Stepwise changes to a nanobody against a CPCC domain

The target is a cysteine-rich CPCC domain-containing protein from Spirosomataceae.

Target sequence: MTKYTCPCCGYRTMDLGPGHYEICPVCFWEDDPIQKQNPNYDGGANKVSLRAGQQNFINFGACEEDMRVYTRPPNNEELRDVDWRQLN

Starting nanobody: QVQLQESGGGLVQAGGSLRLSCKASGITSDFYRATWYRQAPGKERELVALIRRDGSTKTVDSVKGRFTISRDNVQNTVYLEMNNLKPEDTAVYYCNAVFGEGAQQYWGQGTQVTVSS

Every structure here is a computed model, and whether each change helps or hurts binding is likewise a computer prediction that no experiment has confirmed. Residues are numbered sequentially along each chain.

The first step makes two swaps in the binder: R to E at position 33, in CDR1, and R to S at position 52, in CDR2. The predicted effect is strongly negative, so the starting design remains the running best. In that design, both arginines form salt bridges with the target's E30. R33 also hydrogen-bonds to the backbone of the target's Y21 and packs against I23. The model cannot place either new side chain reliably. A likely reason is charge: glutamate would repel E30 and serine has no charge to offer it, though the pair cannot show which loss matters more.

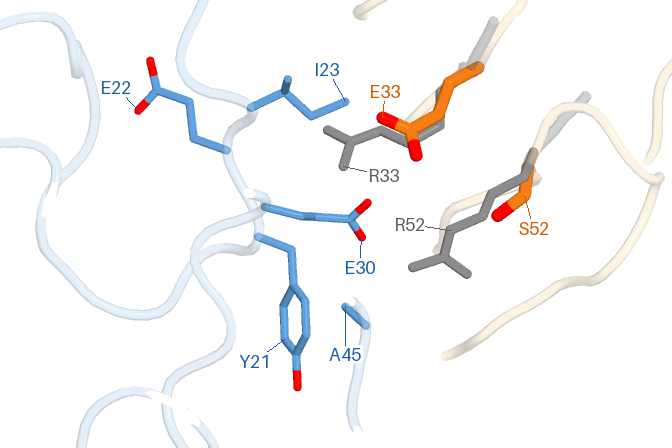
R to E at position 33 and R to S at position 52, with the target's Y21, E22, I23, E30 and A45 drawn; the old side chains are gray, the new ones orange and the target's residues blue. In every panel, a dashed line is a polar contact in that particular model; the text follows the consensus of the predictions, so the two can differ.

The next step pairs K to L at position 58, in CDR2, with G to I at position 100, in CDR3. It is predicted to bind more weakly than the running best, and neither swap is kept. K58 hydrogen-bonds to the target's Y21 and packs against it, while G100 only grazes the target's Y70. Neither replacement has a dependable modelled position. Leucine's side chain cannot form hydrogen bonds, which may be part of the problem, but the isoleucine could be contributing as well.

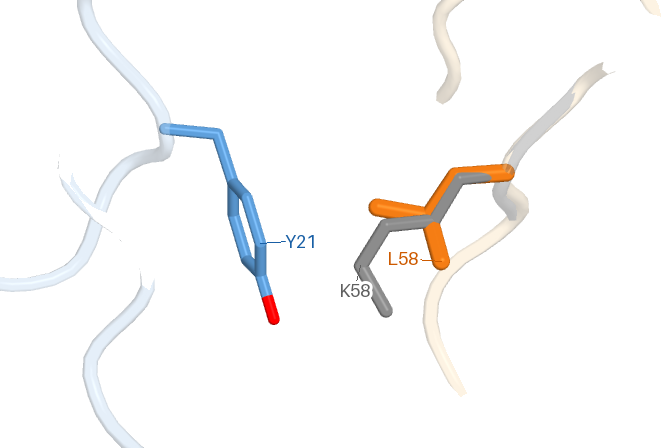
K to L at position 58, with the target's Y21 drawn.

A single swap follows: G to K at position 102, in CDR3. This variant comes out behind in the prediction, and the glycine stays. Glycine has no side chain, and here its backbone pairs by hydrogen bond with the backbone of the target's Y70. The model has no settled placement for the lysine. Adding a long, charged side chain at a point of such close backbone contact plausibly disturbs it.

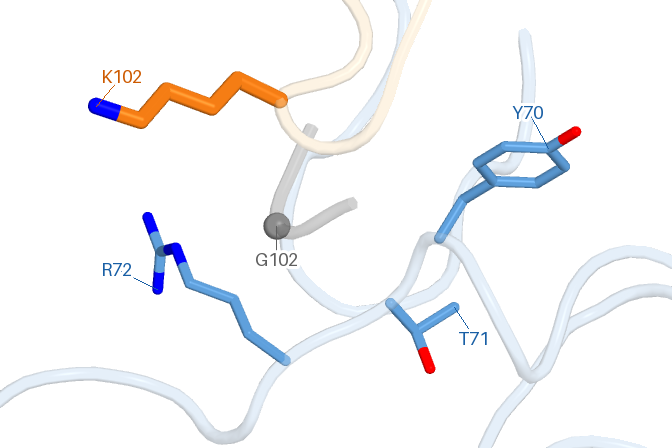
G to K at position 102, with the target's Y70, T71 and R72 drawn.

The same G to K at position 102 now comes with K to R at position 58. The pair is predicted to bind more weakly, so the running best is unchanged. This time the model shows the binder shifting on the target. R58 leaves Y21, hydrogen-bonds to the backbone of the target's D42, G44 and N46, and packs on G43. K102 makes no lasting contact. Elsewhere, R33 exchanges its hydrogen bond to the backbone of Y21 for one to the backbone of A45, and loses its packing on I23, as does Y32. The new contacts evidently do not make up for the old ones in the prediction, and the two swaps cannot be judged separately.

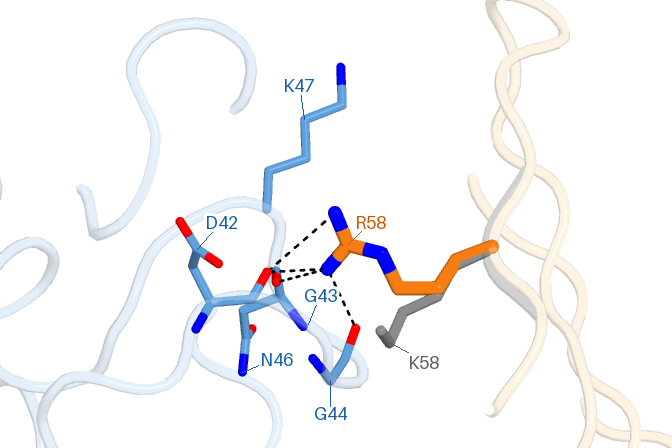
K to R at position 58, with the target's D42, G43, G44, N46 and K47 drawn.

Next comes E to L at position 101, in CDR3. The predicted effect is negative, and the glutamate stays in the running best. E101 lies at the edge of the interface, with slight contact to the target's V69 and Y70, and the leucine has no clear modelled position. The swap trades a charged side chain for a greasy one, but so little contact is at stake that the interface does not really explain the result.

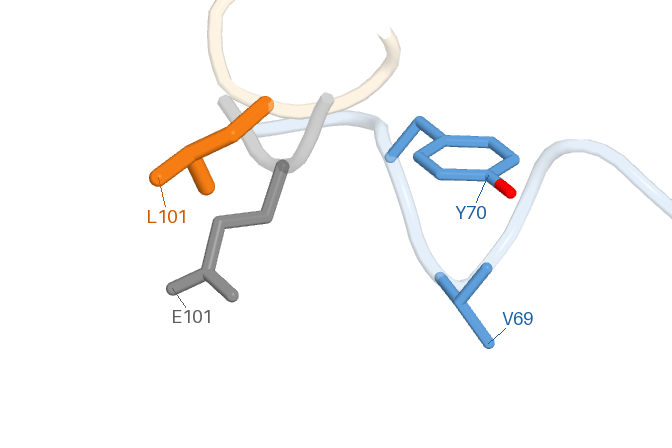
E to L at position 101, with the target's V69 and Y70 drawn.

The following step combines R to Y at position 33 with G to Q at position 102. It falls far behind in the prediction, and both original residues are kept. As before, R33 is the residue that bonds to Y21's backbone, packs on I23 and forms a salt bridge with E30, while G102 pairs with Y70 through its backbone. The model is unsure where either new residue goes. Tyrosine is aromatic but carries no positive charge, so it cannot replace the salt bridge, which probably costs something. The glutamine may add to the damage.

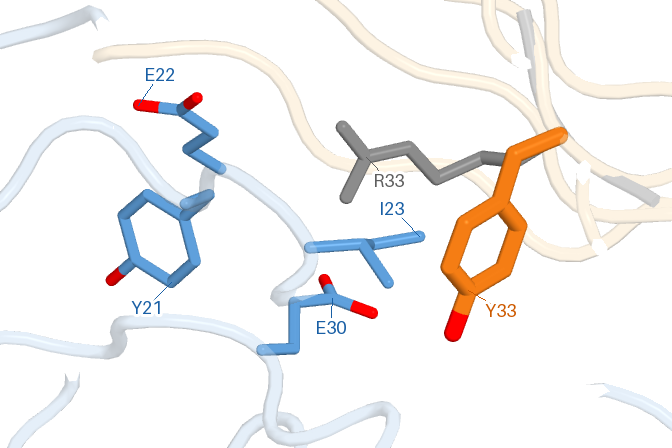
R to Y at position 33, with the target's Y21, E22, I23 and E30 drawn.

Two leucines come next: K to L at position 58 and G to L at position 102. This version is predicted to bind much more weakly, and the running best stands. The swaps put at risk K58's hydrogen bond to the target's Y21 and G102's backbone pairing with Y70, and the model offers no reliable view of what replaces them. Leucine cannot supply the lysine's hydrogen bond, a reasonable partial explanation, but the two effects remain tangled.

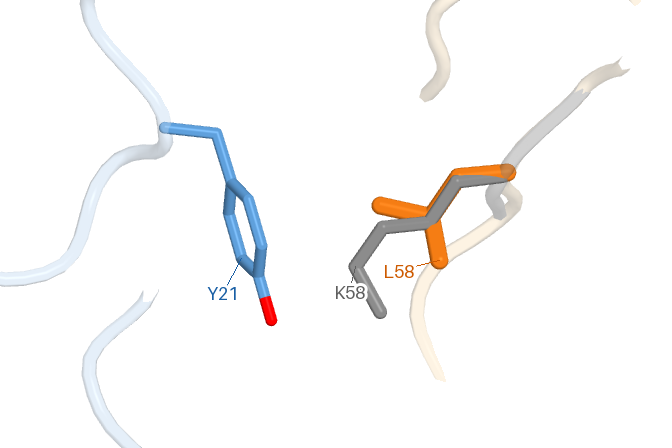
K to L at position 58, with the target's Y21 drawn.

The next step takes T to I at position 57, in CDR2, together with A to G at position 103, in CDR3. The predicted effect is positive, and the pair becomes the new running best. The contacts do not explain why. Residue 57 has no lasting contact with the target before or after. A103 packs on the target's P25 and F28 and pairs with Y70 through its backbone, whereas G103 just brushes Y70. G102's backbone bond to Y70 disappears too; in the updated design, G102 pairs with the backbone of V69 instead. The gain belongs to the pair, since neither swap is tried alone.

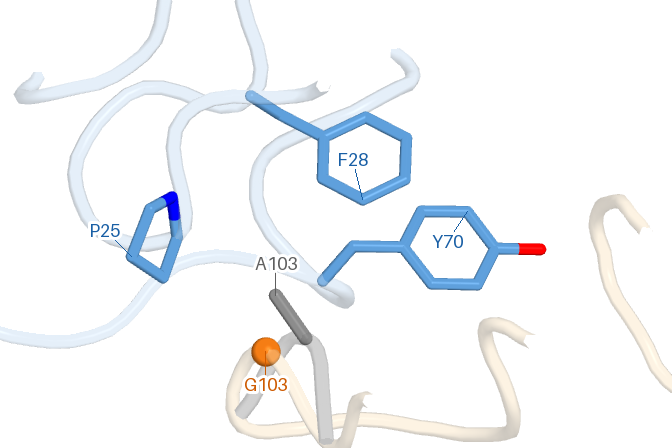
A to G at position 103, with the target's P25, F28 and Y70 drawn.

On this updated design, G to K at position 102 is tried again. It is now predicted to bind much more weakly than the running best, and the glycine is retained. The backbone partner is V69 rather than Y70, but the lysine still cannot be placed with confidence. The earlier inference still fits: a bulky, charged side chain is poorly suited to a spot where backbones meet.

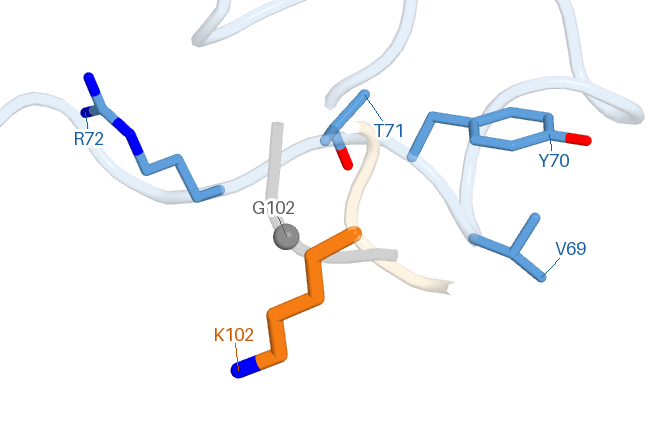
G to K at position 102, with the target's V69, Y70, T71 and R72 drawn.

Then D to I at position 30, in CDR1, is joined by E to P at position 101. The pair comes out far behind in the prediction, and neither swap is carried forward. D30 has no lasting contact with the target, and E101 only skims V69 and Y70. Neither new residue settles into a clear position. Proline restricts the backbone, which could disturb the CDR3 loop, but the contacts themselves do not account for so large a drop.

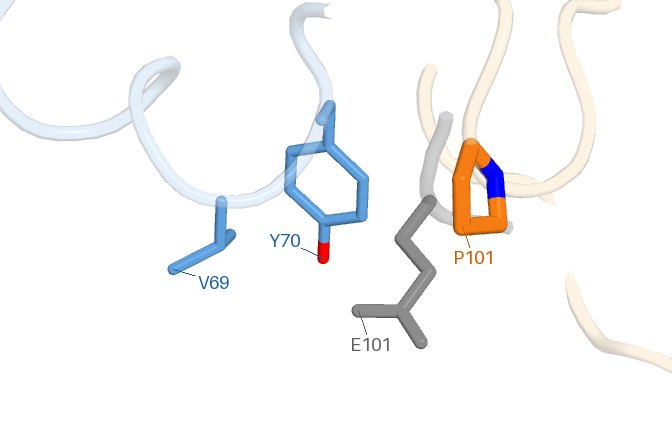
E to P at position 101, with the target's V69 and Y70 drawn.

Attention moves to the other end of CDR3 with Q to N at position 105. The predicted effect is strongly negative, and the glutamine stays. Its side chain hydrogen-bonds to the backbone of the target's I23. Asparagine carries the same amide group on a shorter side chain, and the model does not place it securely. Since the chemistry is otherwise so similar, lost reach is the likeliest reason.

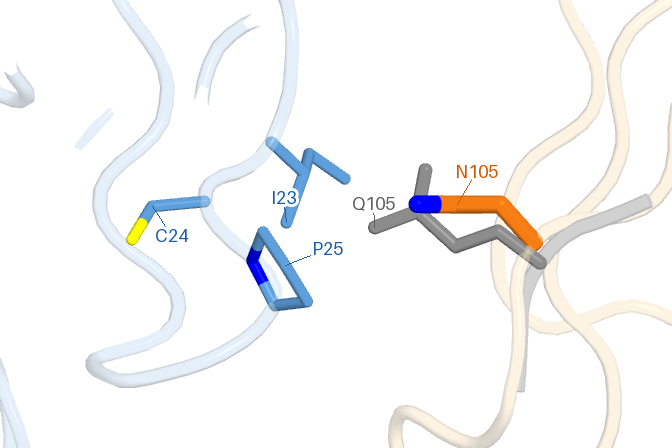
Q to N at position 105, with the target's I23, C24 and P25 drawn.

The same position is then changed from Q to D. This, too, is predicted to bind much more weakly, and the running best keeps Q105. Aspartate is as short as asparagine and also brings a negative charge. Its modelled position is equally unclear. Reduced reach to I23's backbone would fit both results at this position, with charge as a possible extra cost.

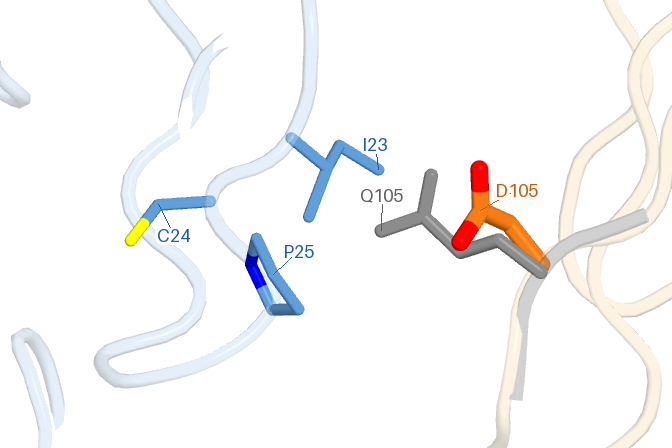
Q to D at position 105, with the target's I23, C24 and P25 drawn.

The next step pairs Y to F at position 32, in CDR1, with G to W at position 100. It ends up far behind in the prediction, so both residues revert. Y32 packs on the target's I23, F28, M67 and Y70, a largely greasy patch, while G100 lightly touches Y70. Phenylalanine keeps the aromatic ring and loses only the hydroxyl, so the large tryptophan may be the greater disturbance. That is a guess, as the model gives no firm placement for either.

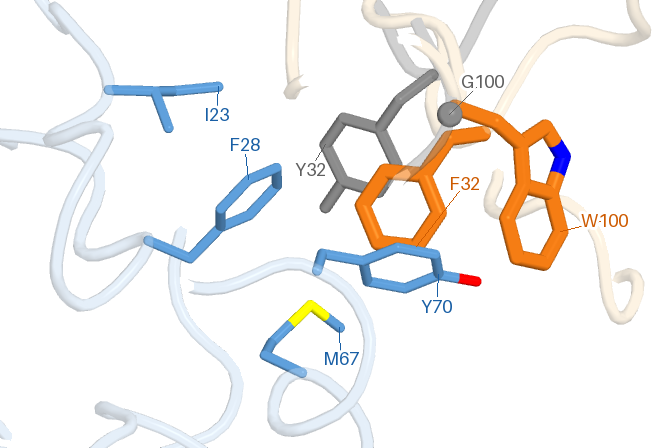
Y to F at position 32 and G to W at position 100, with the target's I23, F28, M67 and Y70 drawn.

R to Y at position 33 and G to Q at position 102 return, now on the updated design. The predicted effect is again strongly negative, and neither is kept. R33 still has its salt bridge with E30 and its contacts with Y21 and I23, and G102 now pairs with V69's backbone. The new side chains remain unresolved in the model. Loss of positive charge opposite E30 is still a sensible partial reason.

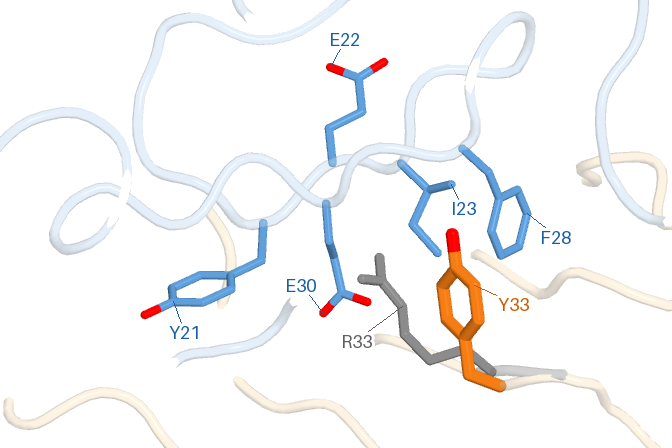
R to Y at position 33, with the target's Y21, E22, I23, F28 and E30 drawn.

A single swap comes next, G to M at position 100. It is predicted to bind much more tightly, and it becomes part of the running best. The methionine touches Y70 as lightly as the glycine did. Elsewhere, the binder's W107 gains a hydrogen bond to the target's D15, while R53 loses one to Y70. With one swap, the predicted gain clearly belongs to M100, but these small changes in contact do not explain its size.

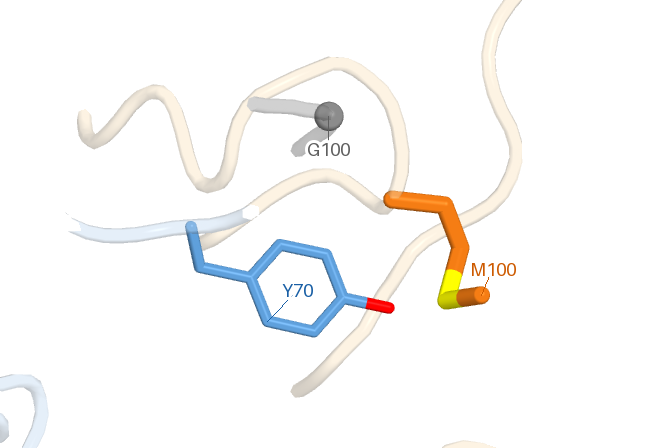
G to M at position 100, with the target's Y70 drawn.

The following step makes two CDR1 swaps, D to S at position 30 and R to K at position 33. The pair comes out ahead in the prediction and is carried forward. K33 keeps the salt bridge with E30, the hydrogen bond to Y21's backbone and the packing on I23, and it also packs on E30. S30, like D30, has no lasting contact. Elsewhere, W107 now packs on the target's L16, and L47 loses its packing on H20. Keeping the positive charge at position 33 is probably why this change is tolerated, but the source of the gain cannot be divided between the two swaps.

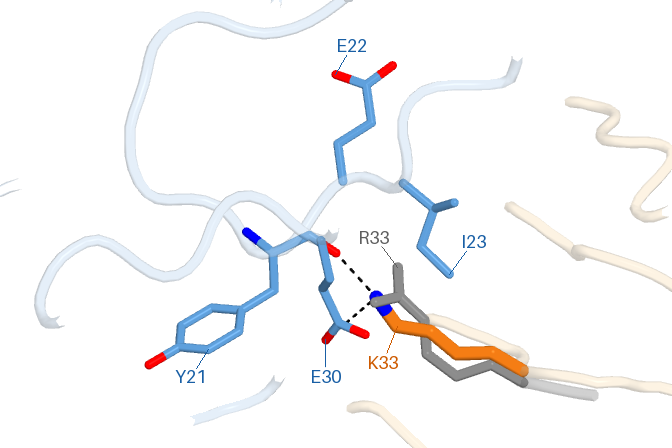
R to K at position 33, with the target's Y21, E22, I23 and E30 drawn.

Next, Y to W at position 32 is combined with R to F at position 52. The predicted effect is strongly negative, and the running best does not change. The binder shifts in the model. W32 packs on the target's E64 and M67 instead of I23, F28 and Y70, and F52 packs on the target's K47, giving up R52's salt bridge with E30. K33 also swaps its bond to Y21's backbone for one to A45's. Phenylalanine has no charge with which to hold E30, a likely contributor, though the tryptophan may share the blame.

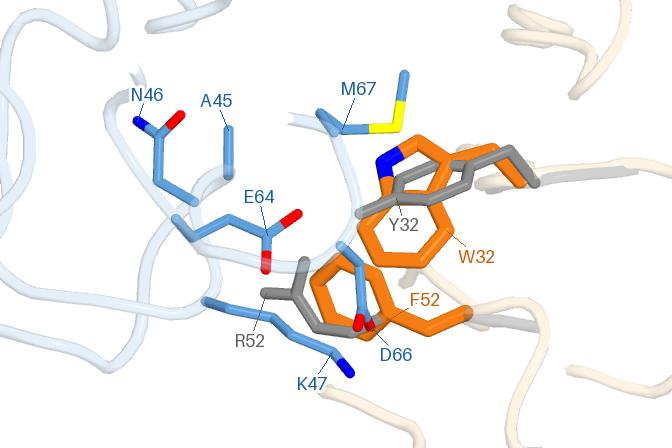
Y to W at position 32 and R to F at position 52, with the target's A45, N46, K47, E64, D66 and M67 drawn.

The last step puts Y to M at position 32 alongside G to L at position 102. It is predicted to bind much more weakly, and neither swap is kept. M32 still packs on F28 and Y70 but loses I23. L102 grazes Y70, where G102 had grazed both V69 and Y70. M100 gains a hydrogen bond from its backbone to Y70, and W107 loses its packing on L16. Methionine is greasy but not aromatic, which may weaken its fit to this patch, but these modest changes do not fully explain the drop.

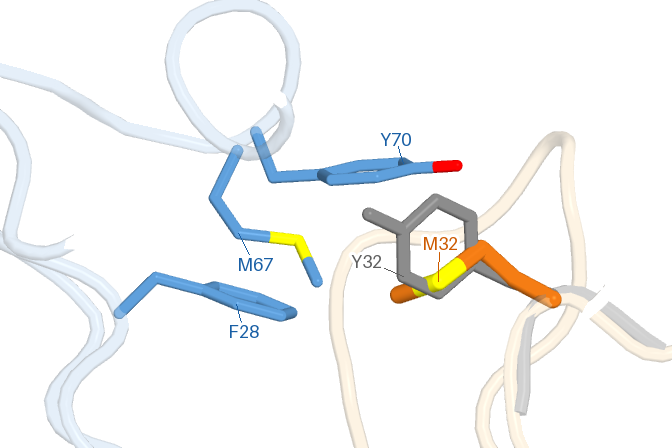
Y to M at position 32, with the target's F28, M67 and Y70 drawn.

The best design overall is therefore the one carrying S30, K33, I57, M100 and G103. It is predicted to bind much more tightly than the starting nanobody.

Final nanobody: QVQLQESGGGLVQAGGSLRLSCKASGITSSFYKATWYRQAPGKERELVALIRRDGSIKTVDSVKGRFTISRDNVQNTVYLEMNNLKPEDTAVYYCNAVFMEGGQQYWGQGTQVTVSS

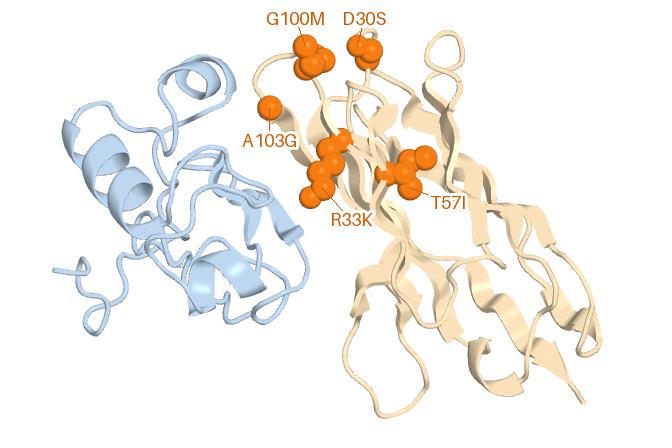
The whole final complex, with the target in pale blue, the binder in pale orange and the side chains that differ from the start shown as orange spheres.

What do the predictions favor against this target? First, positive charge facing E30. Position 33 does well with arginine or lysine, while glutamate and tyrosine fall far behind, though always alongside another swap. Arginine at 52 also looks worth keeping, since serine and phenylalanine both appear in losing pairs. At position 105, the evidence is cleaner: glutamine reaches I23's backbone, and both shorter replacements fail alone in the prediction.

Position 32 favors tyrosine against the greasy patch of I23, F28 and Y70. Phenylalanine, tryptophan and methionine all lose there, but never on their own. Lysine at 58, next to Y21, is likewise the safer choice, with leucine and arginine tested only in pairs. Position 102 favors glycine: lysine alone loses twice, and glutamine and leucine appear only in losing pairs. Glutamate at 101 is best left alone, since leucine by itself is predicted to hurt.

Position 100 favors methionine, but this is no license for any large greasy residue, as isoleucine and tryptophan both sit in losing pairs. The gains from I57 with G103, and from S30 with K33, should be credited to the pairs. Finally, Y37, R45, L47 and W107 add framework contacts around L16, Y21 and D15 in the model. None of them was varied, so their importance remains untested even in prediction.